Mutating a nanobody against a bacterial phosphoesterase

The target was a phosphoesterase from Eubacteriales, possibly a single domain of it: MKILILSDSHGHHDLVRRAIGQEAPIDMLIHAGDVEGDLDQILGSGRDYEVCAVAGNMDWLDKLEDELCFAAGDHHVIYLSHGHRLGVHGGTRRLVERAKELGADIAVYGHTHIPDYGTENGITVINPGSVAKPRQEGWKKSYAVLTIGDDGTMDVRFKYLPRQPFF

The starting binder was a 120-residue nanobody: QVQLVETGGGLVQAGGSLRLSCAASGNTFSIDTMGWFRQAPGKQRELVAAIDDDGDTSYADSVKGRFTISRDNTKGSVYLQMNSLKPEDTAVYYCAAKGFLPYPPSRYYWGRGTQVTVSS

Modelled complex:
């Protein structure tokens, strides 16, 4: 099972489509918020992957849920939130607590524009960074790829978009 | 229980400037993101600009380079500096806020609006 995880695209819809194109085929797209647009329109109707997306603090009057909790294969449950309501600039403690309350073993968040990967109190924590607007000087636009084997083995890789070609 | 009050609207010639202000009162510590929307006659309400508590900003394409949103977190106030105004900017402008806590009755708070009219 191959899951593309990206966040904080801030209206740069071409970068969302580019990341999908670079990683296709995928089984699922996770967008951790701050889309600033209609995600269904951005992705089109002919897709064969699942989409799990949440609203960020810059998403207004959207159709997105504020948080999601869902199965990823037979061995994992993902908690998805943008994280702005859980104070993620101050750390991931409240994010992890919420994930545990909902029975998740993976917590995915955004908001900080800074990639994050680790384990906290038995919860795997993933922030893909921003696919469009990395926060730290010298950092590249980023996304993550989560691969889950049939035995539930996880592999998380951070990937980066190259400079946009001139045409 | 957040109340938003807009000021600074009015009539202005094309090419002119206006500064809108929005004062927030009530339980303002729960506000995360503030913004400005506008609604022209016969059109849907649209986002003009937003600013979060980190100072990150977002703008509609039609106003980029002409409008600037700013926020005074100590006062809970938000401002919209509107330069190089065009007749197409004529609308009622609404201050809006998103809360951290989506308790009933609303995730969003709205002001009553202030009219901006740009004549040619």
């Amino acid at each position: 099972m191959k899951i593309l995880i990206l966040s904080d695209s801030h209206g740069h819809h071409d970068l969302v489509r580019r990341a999908i194109g670079q990683e296709a085929p995928i089984d699922m797209l996770i967008h951790a918020g701050d889309v600033e647009g209609d995600l269904d329109q951005i992705l089109g109707s002919g897709r064969d992957y699942e989409v799990c997306a949440v609203a960020g603090n810059m998403d207004w009057l959207d159709k997105l849920e504020d948080e999601l909790c869902f199965a990823a294969g037979d061995h994992h449950v993902i908690y998805l939130s943008h994280g702005h309501r859980l104070g993620v600039h101050g750390g991931t403690r409240r994010l992890v607590e919420r994930a545990k309350e909902l029975g998740a073993d993976i917590a995915v968040y955004g908001h900080t524009h800074i990639p994050d990967y680790g384990t906290e109190n038995g919860i795997t924590v993933i922030n893909p960074g921003s696919v469009a607007k990395p926060r730290q000087e010298g950092w590249k636009k980023s996304y993550a790829v989560l691969t889950i084997g049939d035995d539930g083995t996880m592999d998380v890789r951070f990937k980066y978009l190259p400079r946009q070609p001139f045409f | 229980q957040v109340q938003l009050v807009e000021t600074g609207g009015g009539l202005v010639q094309a090419g002119g400037s206006l500064r809108l202000s929005c004062a927030a009162s009530g339980n303002t510590f729960s506000i995360d993101t503030m913004g400005w929307f506008r609604q022209a006659p016969g059109k849907q309400r649209e986002l003009v600009a937003a600013i979060d508590d980190d100072g990150d900003t977002s703008y509609a394409d039609s106003v980029k380079g002409r409008f600037t949103i700013s926020r005074d977190n100590t006062k809970g106030s938000v401002y919209l500096q509107m330069n190089s105004l065009k007749p197409e900017d004529t609308a009622v402008y609404y201050c809006a806020a998103k809360g951290f806590l989506p308790y009933p009755p609303s995730r969003y708070y709205w002001g009553r609006g202030t009219q901006v009219t740009v004549s040619s």

The site lay mostly in target loops. The target's exposed Trp60 was surrounded by the binder's Thr33, Phe37, Leu47, Ala50, Ala96, Lys98 and Tyr108, with the target's Leu61 alongside. The binder's CDR2 loop faced a polar patch comprising Glu36, Asn57, His89 and Arg135, while CDR3 reached toward the target's Asp66 and Arg85. Residues are numbered sequentially along each chain, without an antibody scheme, and all mutations were in the binder. Every structure and outcome here was computed by a predictive model, and none was measured experimentally.

The first mutant, Ala50Gly + Asp56Phe, scored level with the starting design, which remained the current lead. In CDR2, Gly50 gave up alanine's contact with the target's Trp60. Phe56 exchanged a salt bridge to the target's Arg135 for packing against His10, Met58, His113 and Lys133. The gains and losses may have cancelled.

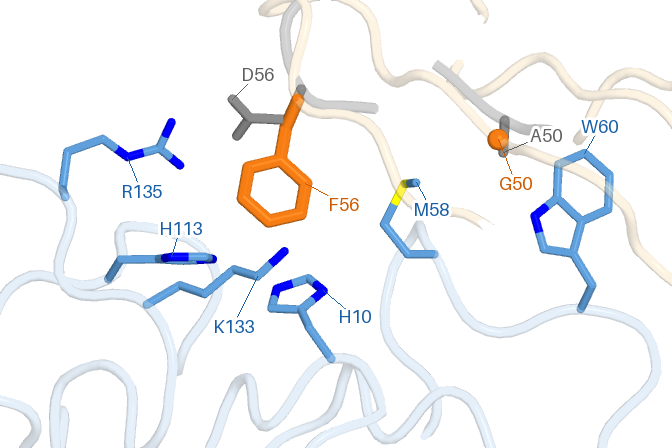
Asp56Phe and Ala50Gly near the target's His10, Met58, Trp60, His113, Lys133 and Arg135, with old side chains gray, new ones orange and target residues blue. In every panel, a dashed line is a polar contact in that particular model; a bond that most other predictions lack is treated as absent in the text.

Pro102Ala + Pro104Gly was predicted to improve binding and became the current lead. Neither CDR3 proline had touched the target consistently. Now Ala102 grazed the target's Arg85, and both the Gly104 backbone and the binder's Ser106 hydrogen-bonded to it. The binder's Tyr103 met the target's Leu86, while Arg107 lost its salt bridge to the target's Asp66 but also its unfavorable proximity to Arg85. A more flexible loop plausibly settled better around that arginine.

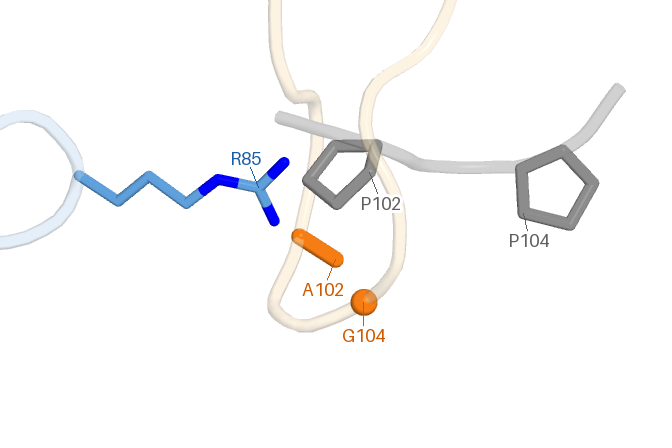
Pro104Gly and Pro102Ala beside the target's Arg85, with the old binder laid onto the new pose.

Asp54Gln + Ser58Tyr + Pro105Asp scored below the current lead. Gln54 still lay against the target's His89 but lost aspartate's hydrogen bond to it and a salt bridge to Arg135. Tyr58 only brushed the target's Glu36, to which serine had hydrogen-bonded. Asp105, like the proline, made little contact, and the binder's Gly104 let go of Arg85. Any of these losses could have contributed.

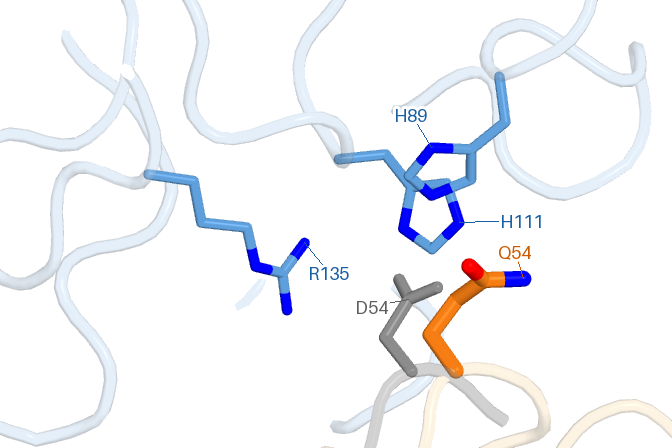
Asp54Gln with the target's His89, His111 and Arg135.

With Asp32Gly + Lys98Glu, computed binding went down sharply, and the model could not place the binder reliably. Asp32 in CDR1 had only skimmed the target's Asn57 and His84. Lys98 in CDR3 had hydrogen-bonded to the backbone of the target's Gly56, Asn57 and Asp59 while resting against Trp60. A negative charge probably suited that cluster of backbone oxygens poorly, although the glycine may also have mattered.

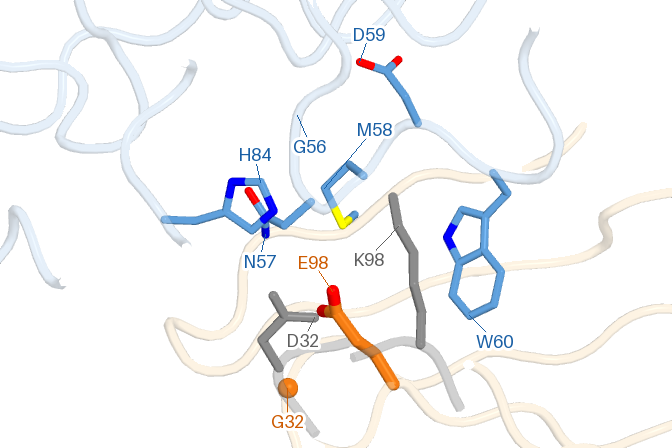
Lys98Glu and Asp32Gly laid onto the earlier design's pose, near the target's Gly56 through Trp60 and His84.

Lys98Tyr + Phe100Glu was far inferior by the score and likewise yielded no dependable complex. It removed the lysine's backbone hydrogen bonds along with the CDR3 phenylalanine that had leaned on the target's Arg85. Tyrosine may have been too bulky beside the target's Trp60, but there were no new contacts with which to check this.

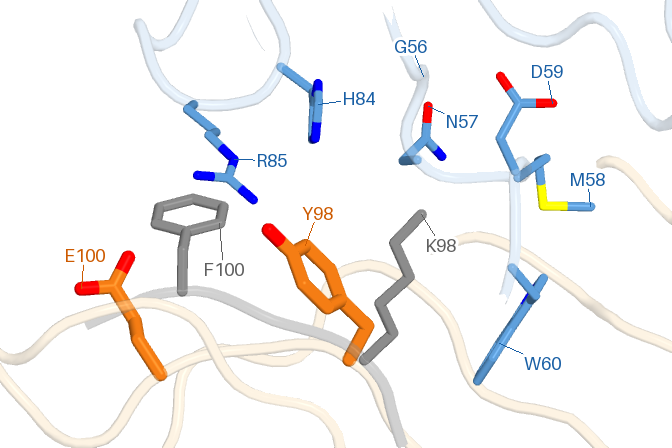
Lys98Tyr and Phe100Glu laid onto the earlier design's pose, near the target's Gly56 through Trp60, His84 and Arg85.

Asp54Tyr + Ser106Thr scored above the current lead and replaced it. Tyr54 stayed against the target's His89 while giving up aspartate's polar links to His89 and Arg135. In CDR3, Thr106 kept serine's hydrogen bond to the target's Arg85 and added another to Asp66. Threonine's branched side chain may have held the hydroxyl in a useful orientation, though the pair of mutations did not separate the effects.

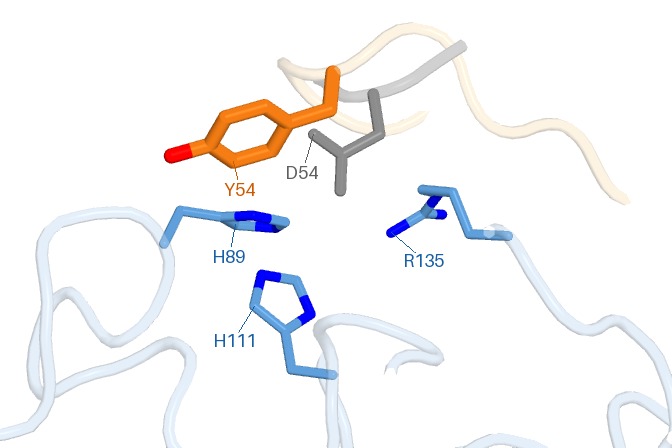
Asp54Tyr with the target's His89, His111 and Arg135.

Ala50Phe + Lys98Met was predicted to bind much worse. Both new side chains touched the target's Trp60, but methionine could not make lysine's backbone hydrogen bonds. The binder's Thr106 also lost its bond to the target's Asp66, while the Leu101 backbone gained one to Arg85. A large ring at position 50 could have crowded the tryptophan, so the decline could not be assigned to the missing lysine alone.

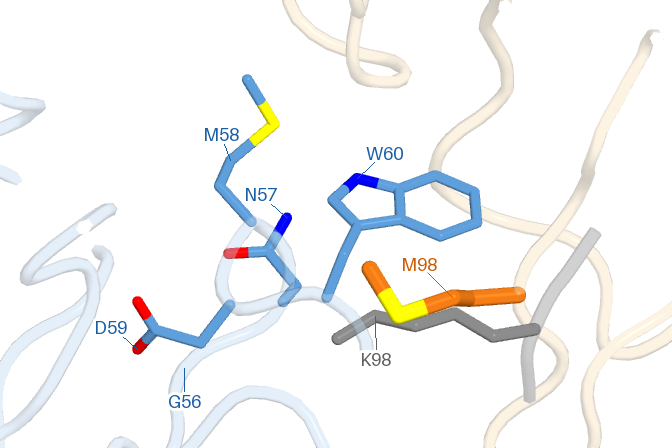
Lys98Met beside the target's Gly56, Asn57, Met58, Asp59 and Trp60.

Tyr54Asp + Ala102Ile left computed binding essentially unchanged, and the current lead was kept. Asp54 recovered its hydrogen bond to the target's His89, and Ile102 lost alanine's faint touch on Arg85. Since restoring aspartate cost nothing evident, Thr106 looked the likelier source of the earlier gain.

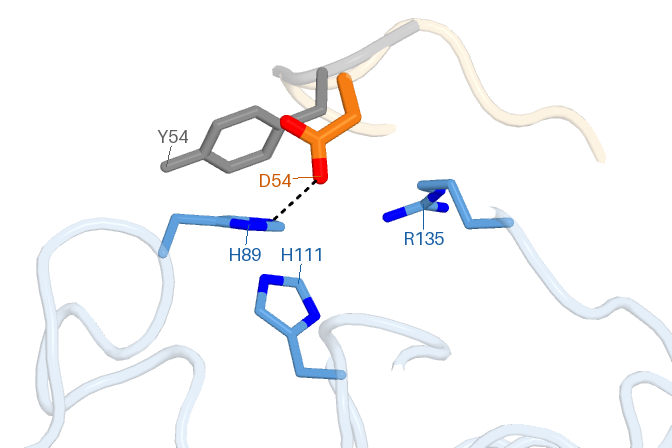
Tyr54Asp with the target's His89, His111 and Arg135.

Asp52Asn + Phe100Pro was predicted to impair binding. In CDR2, Asn52 remained against the target's Met58 but no longer hydrogen-bonded to Asn57, suggesting that the carboxylate was the better acceptor there. Pro100 still met the target's Arg85 but did not reach His84, which the phenyl ring had covered in the current lead.

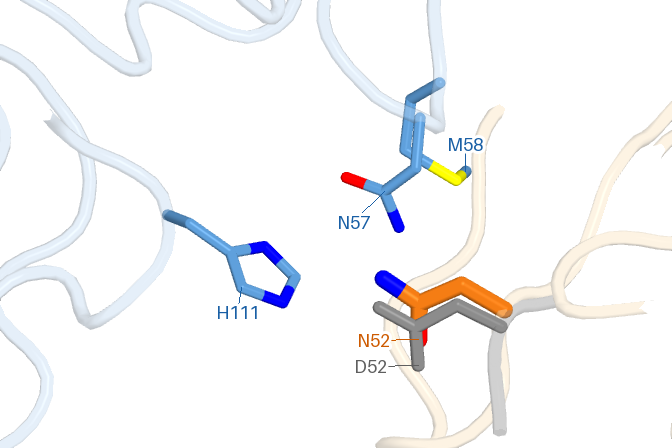
Asp52Asn with the target's Asn57, Met58 and His111.

Ser58Asn + Pro105Glu + Thr106Ser was inferior by the score. Asn58 preserved the hydrogen bond to the target's Glu36, Glu105 stayed as peripheral as proline, and Ser106 bonded to both Asp66 and Arg85 of the target. The binder's Asp32 even gained a hydrogen bond to His84 and a salt bridge to Arg85. The contacts did not explain this result.

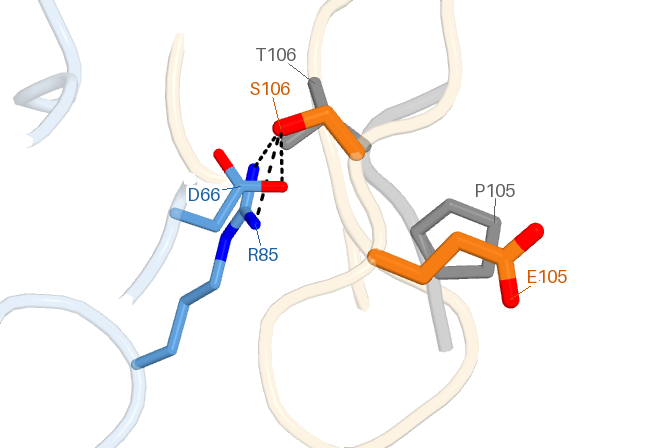
Thr106Ser and Pro105Glu near the target's Asp66 and Arg85.

Computed binding went down with Phe100His + Tyr108Gln. His100 retained contact with the target's Arg85 but not His84. In CDR3, Tyr108 had lain against the target's Trp60 and Leu61 and hydrogen-bonded to the Leu61 backbone, whereas Gln108 hardly reached either residue. Losing aromatic cover over this hydrophobic pair was a likely cost.

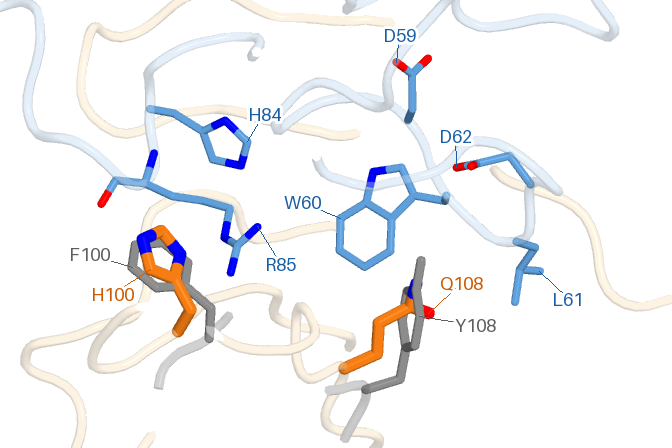
Tyr108Gln and Phe100His near the target's Trp60, Leu61, His84 and Arg85.

Thr57Gly + Ser58Pro + Pro105Tyr scored far below the current lead. Positions 57 and 105 made only marginal contact before and after. Pro58 sat against the target's Glu36 but could not donate serine's hydrogen bond. The binder's Leu47 came away from the target's Trp60, despite new contacts by Asp32 and Thr33. Adjacent glycine and proline may have distorted the end of CDR2 and disturbed the tryptophan's pocket.

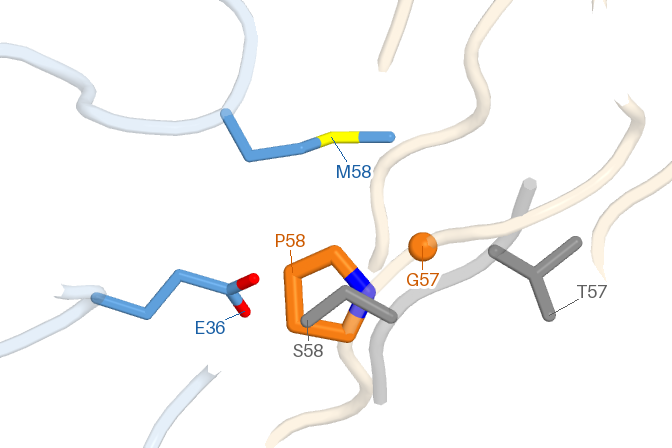
Ser58Pro and Thr57Gly with the target's Glu36 and Met58.

Asp56Glu + Lys98Leu + Ala102Pro was superior by the score and became the current lead. The longer Glu56 kept the salt bridge to the target's Arg135, added another to Lys133 and touched His10. Leu98 lay against the target's Trp60 without lysine's hydrogen bonds, and the restored Pro102 met the target's helical Arg94. The binder's Asp32 and Phe100 now engaged the target's Asn57, and the Leu101 backbone bonded to Arg85. Lysine was therefore dispensable in this setting, perhaps because neighbors took over around Asn57, but no single mutation could be credited.

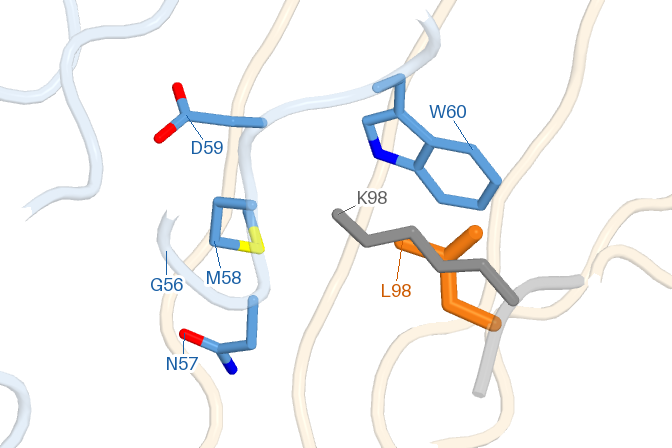
Lys98Leu beside the target's Gly56, Asn57, Met58, Asp59 and Trp60.

Leu101Tyr + Tyr108Gln was predicted to bind worse. Position 101 in CDR3 bonded to the target's Arg85 through its backbone, and tyrosine preserved that. Gln108 again lost the contact with the target's Trp60 and the hydrogen bond to Leu61. Both mutants carrying this glutamine had declined, which strengthened the case for tyrosine at 108.

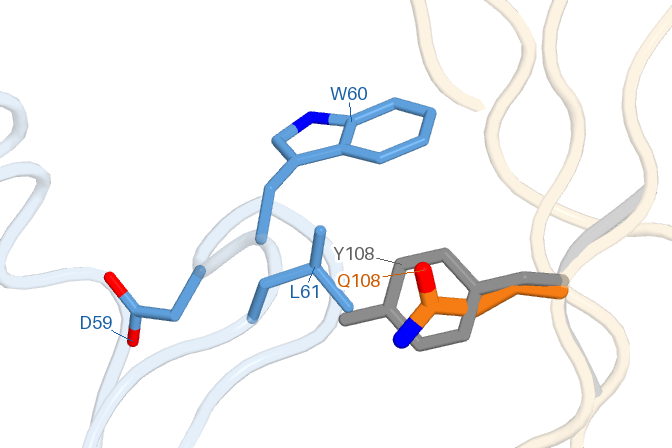
Tyr108Gln with the target's Asp59, Trp60 and Leu61.

Ser30Asn + Tyr54Asp scored about the same as the current lead and was not carried forward. Position 30 in CDR1 stayed clear of the target. Asp54 regained its hydrogen bond to the target's His89 and its salt bridge to Arg135, with no net predicted benefit. Exposed polar contacts may earn little, because water competes for both partners.

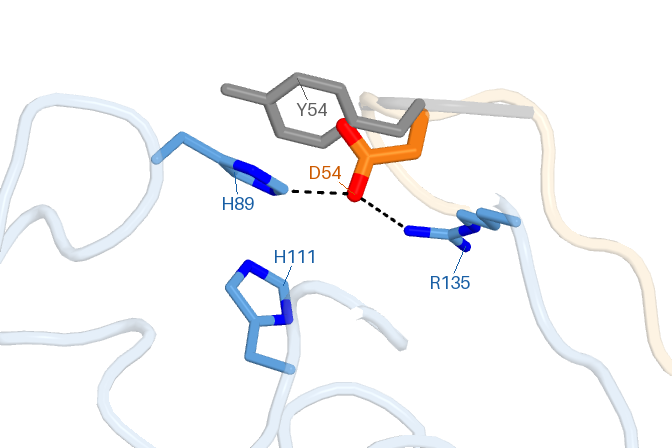
Tyr54Asp with the target's His89, His111 and Arg135.

Asp52Thr + Tyr54Phe was predicted to impair binding. Phe54 lay against the target's His89 as tyrosine had. Thr52 kept contact with the target's Met58 but lost the hydrogen bond to Asn57. The binder's Asp32 also released Asn57, and Glu56 lost the target's His10 and Lys133. As with Asn52, this suggested that Asp52 helped organize the surrounding polar contacts.

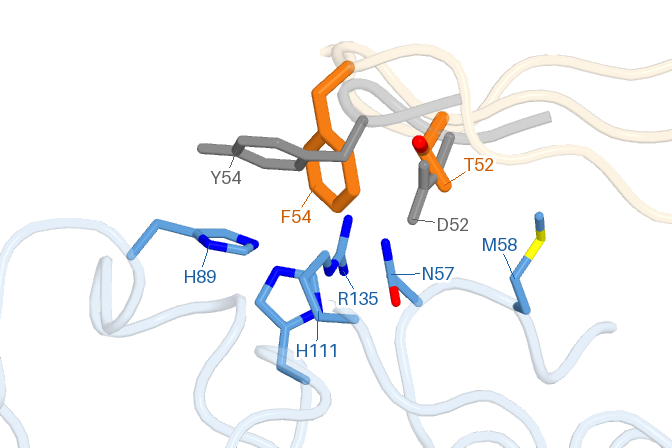
Asp52Thr and Tyr54Phe with the target's Asn57, Met58, His89, His111 and Arg135.

The best design overall came from the Asp56Glu + Lys98Leu + Ala102Pro mutant. It differed from the start by Asp54Tyr + Asp56Glu + Lys98Leu + Pro104Gly + Ser106Thr, scored far above it, and had a confidently predicted interface.

Its sequence was: QVQLVETGGGLVQAGGSLRLSCAASGNTFSIDTMGWFRQAPGKQRELVAAIDDYGETSYADSVKGRFTISRDNTKGSVYLQMNSLKPEDTAVYYCAALGFLPYGPTRYYWGRGTQVTVSS

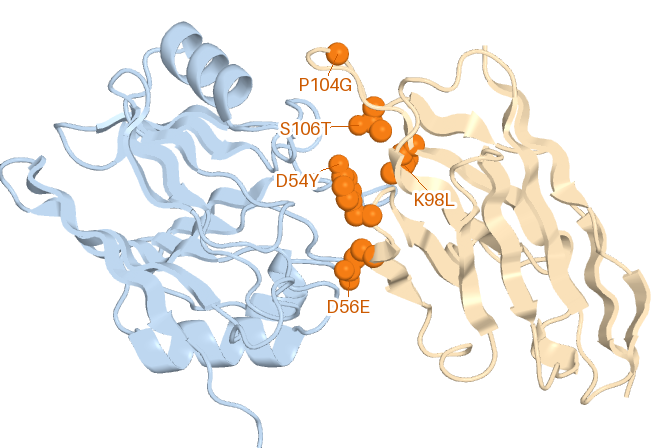
The whole final complex, with the target pale blue, the binder pale orange and side chains that differ from the start as orange spheres.

For this target, the predictions favored a hydrophobic pocket around its Trp60 and Leu61, built from the binder's Phe37, Leu47, Ala50, Ala96, Leu98 and Tyr108. Around that pocket they favored Asp52, helped by Asp32 and Thr33, for the target's Asn57, a small hydrogen-bond donor, Ser58, for its Glu36, and a long acid, Glu56, for its Lys133 and Arg135. Either tyrosine or aspartate served at binder position 54. The target's Arg85 was best met by the Phe100 ring, the backbone of Leu101 and Gly104, and the Thr106 hydroxyl.

The predictions argued against replacing the binder's Asp52, Ser58, Phe100 or Tyr108, against glutamate or tyrosine at 98, and against pairing Phe50 with Met98. Each warning came from combined mutations, so it applied most firmly to the combinations tried.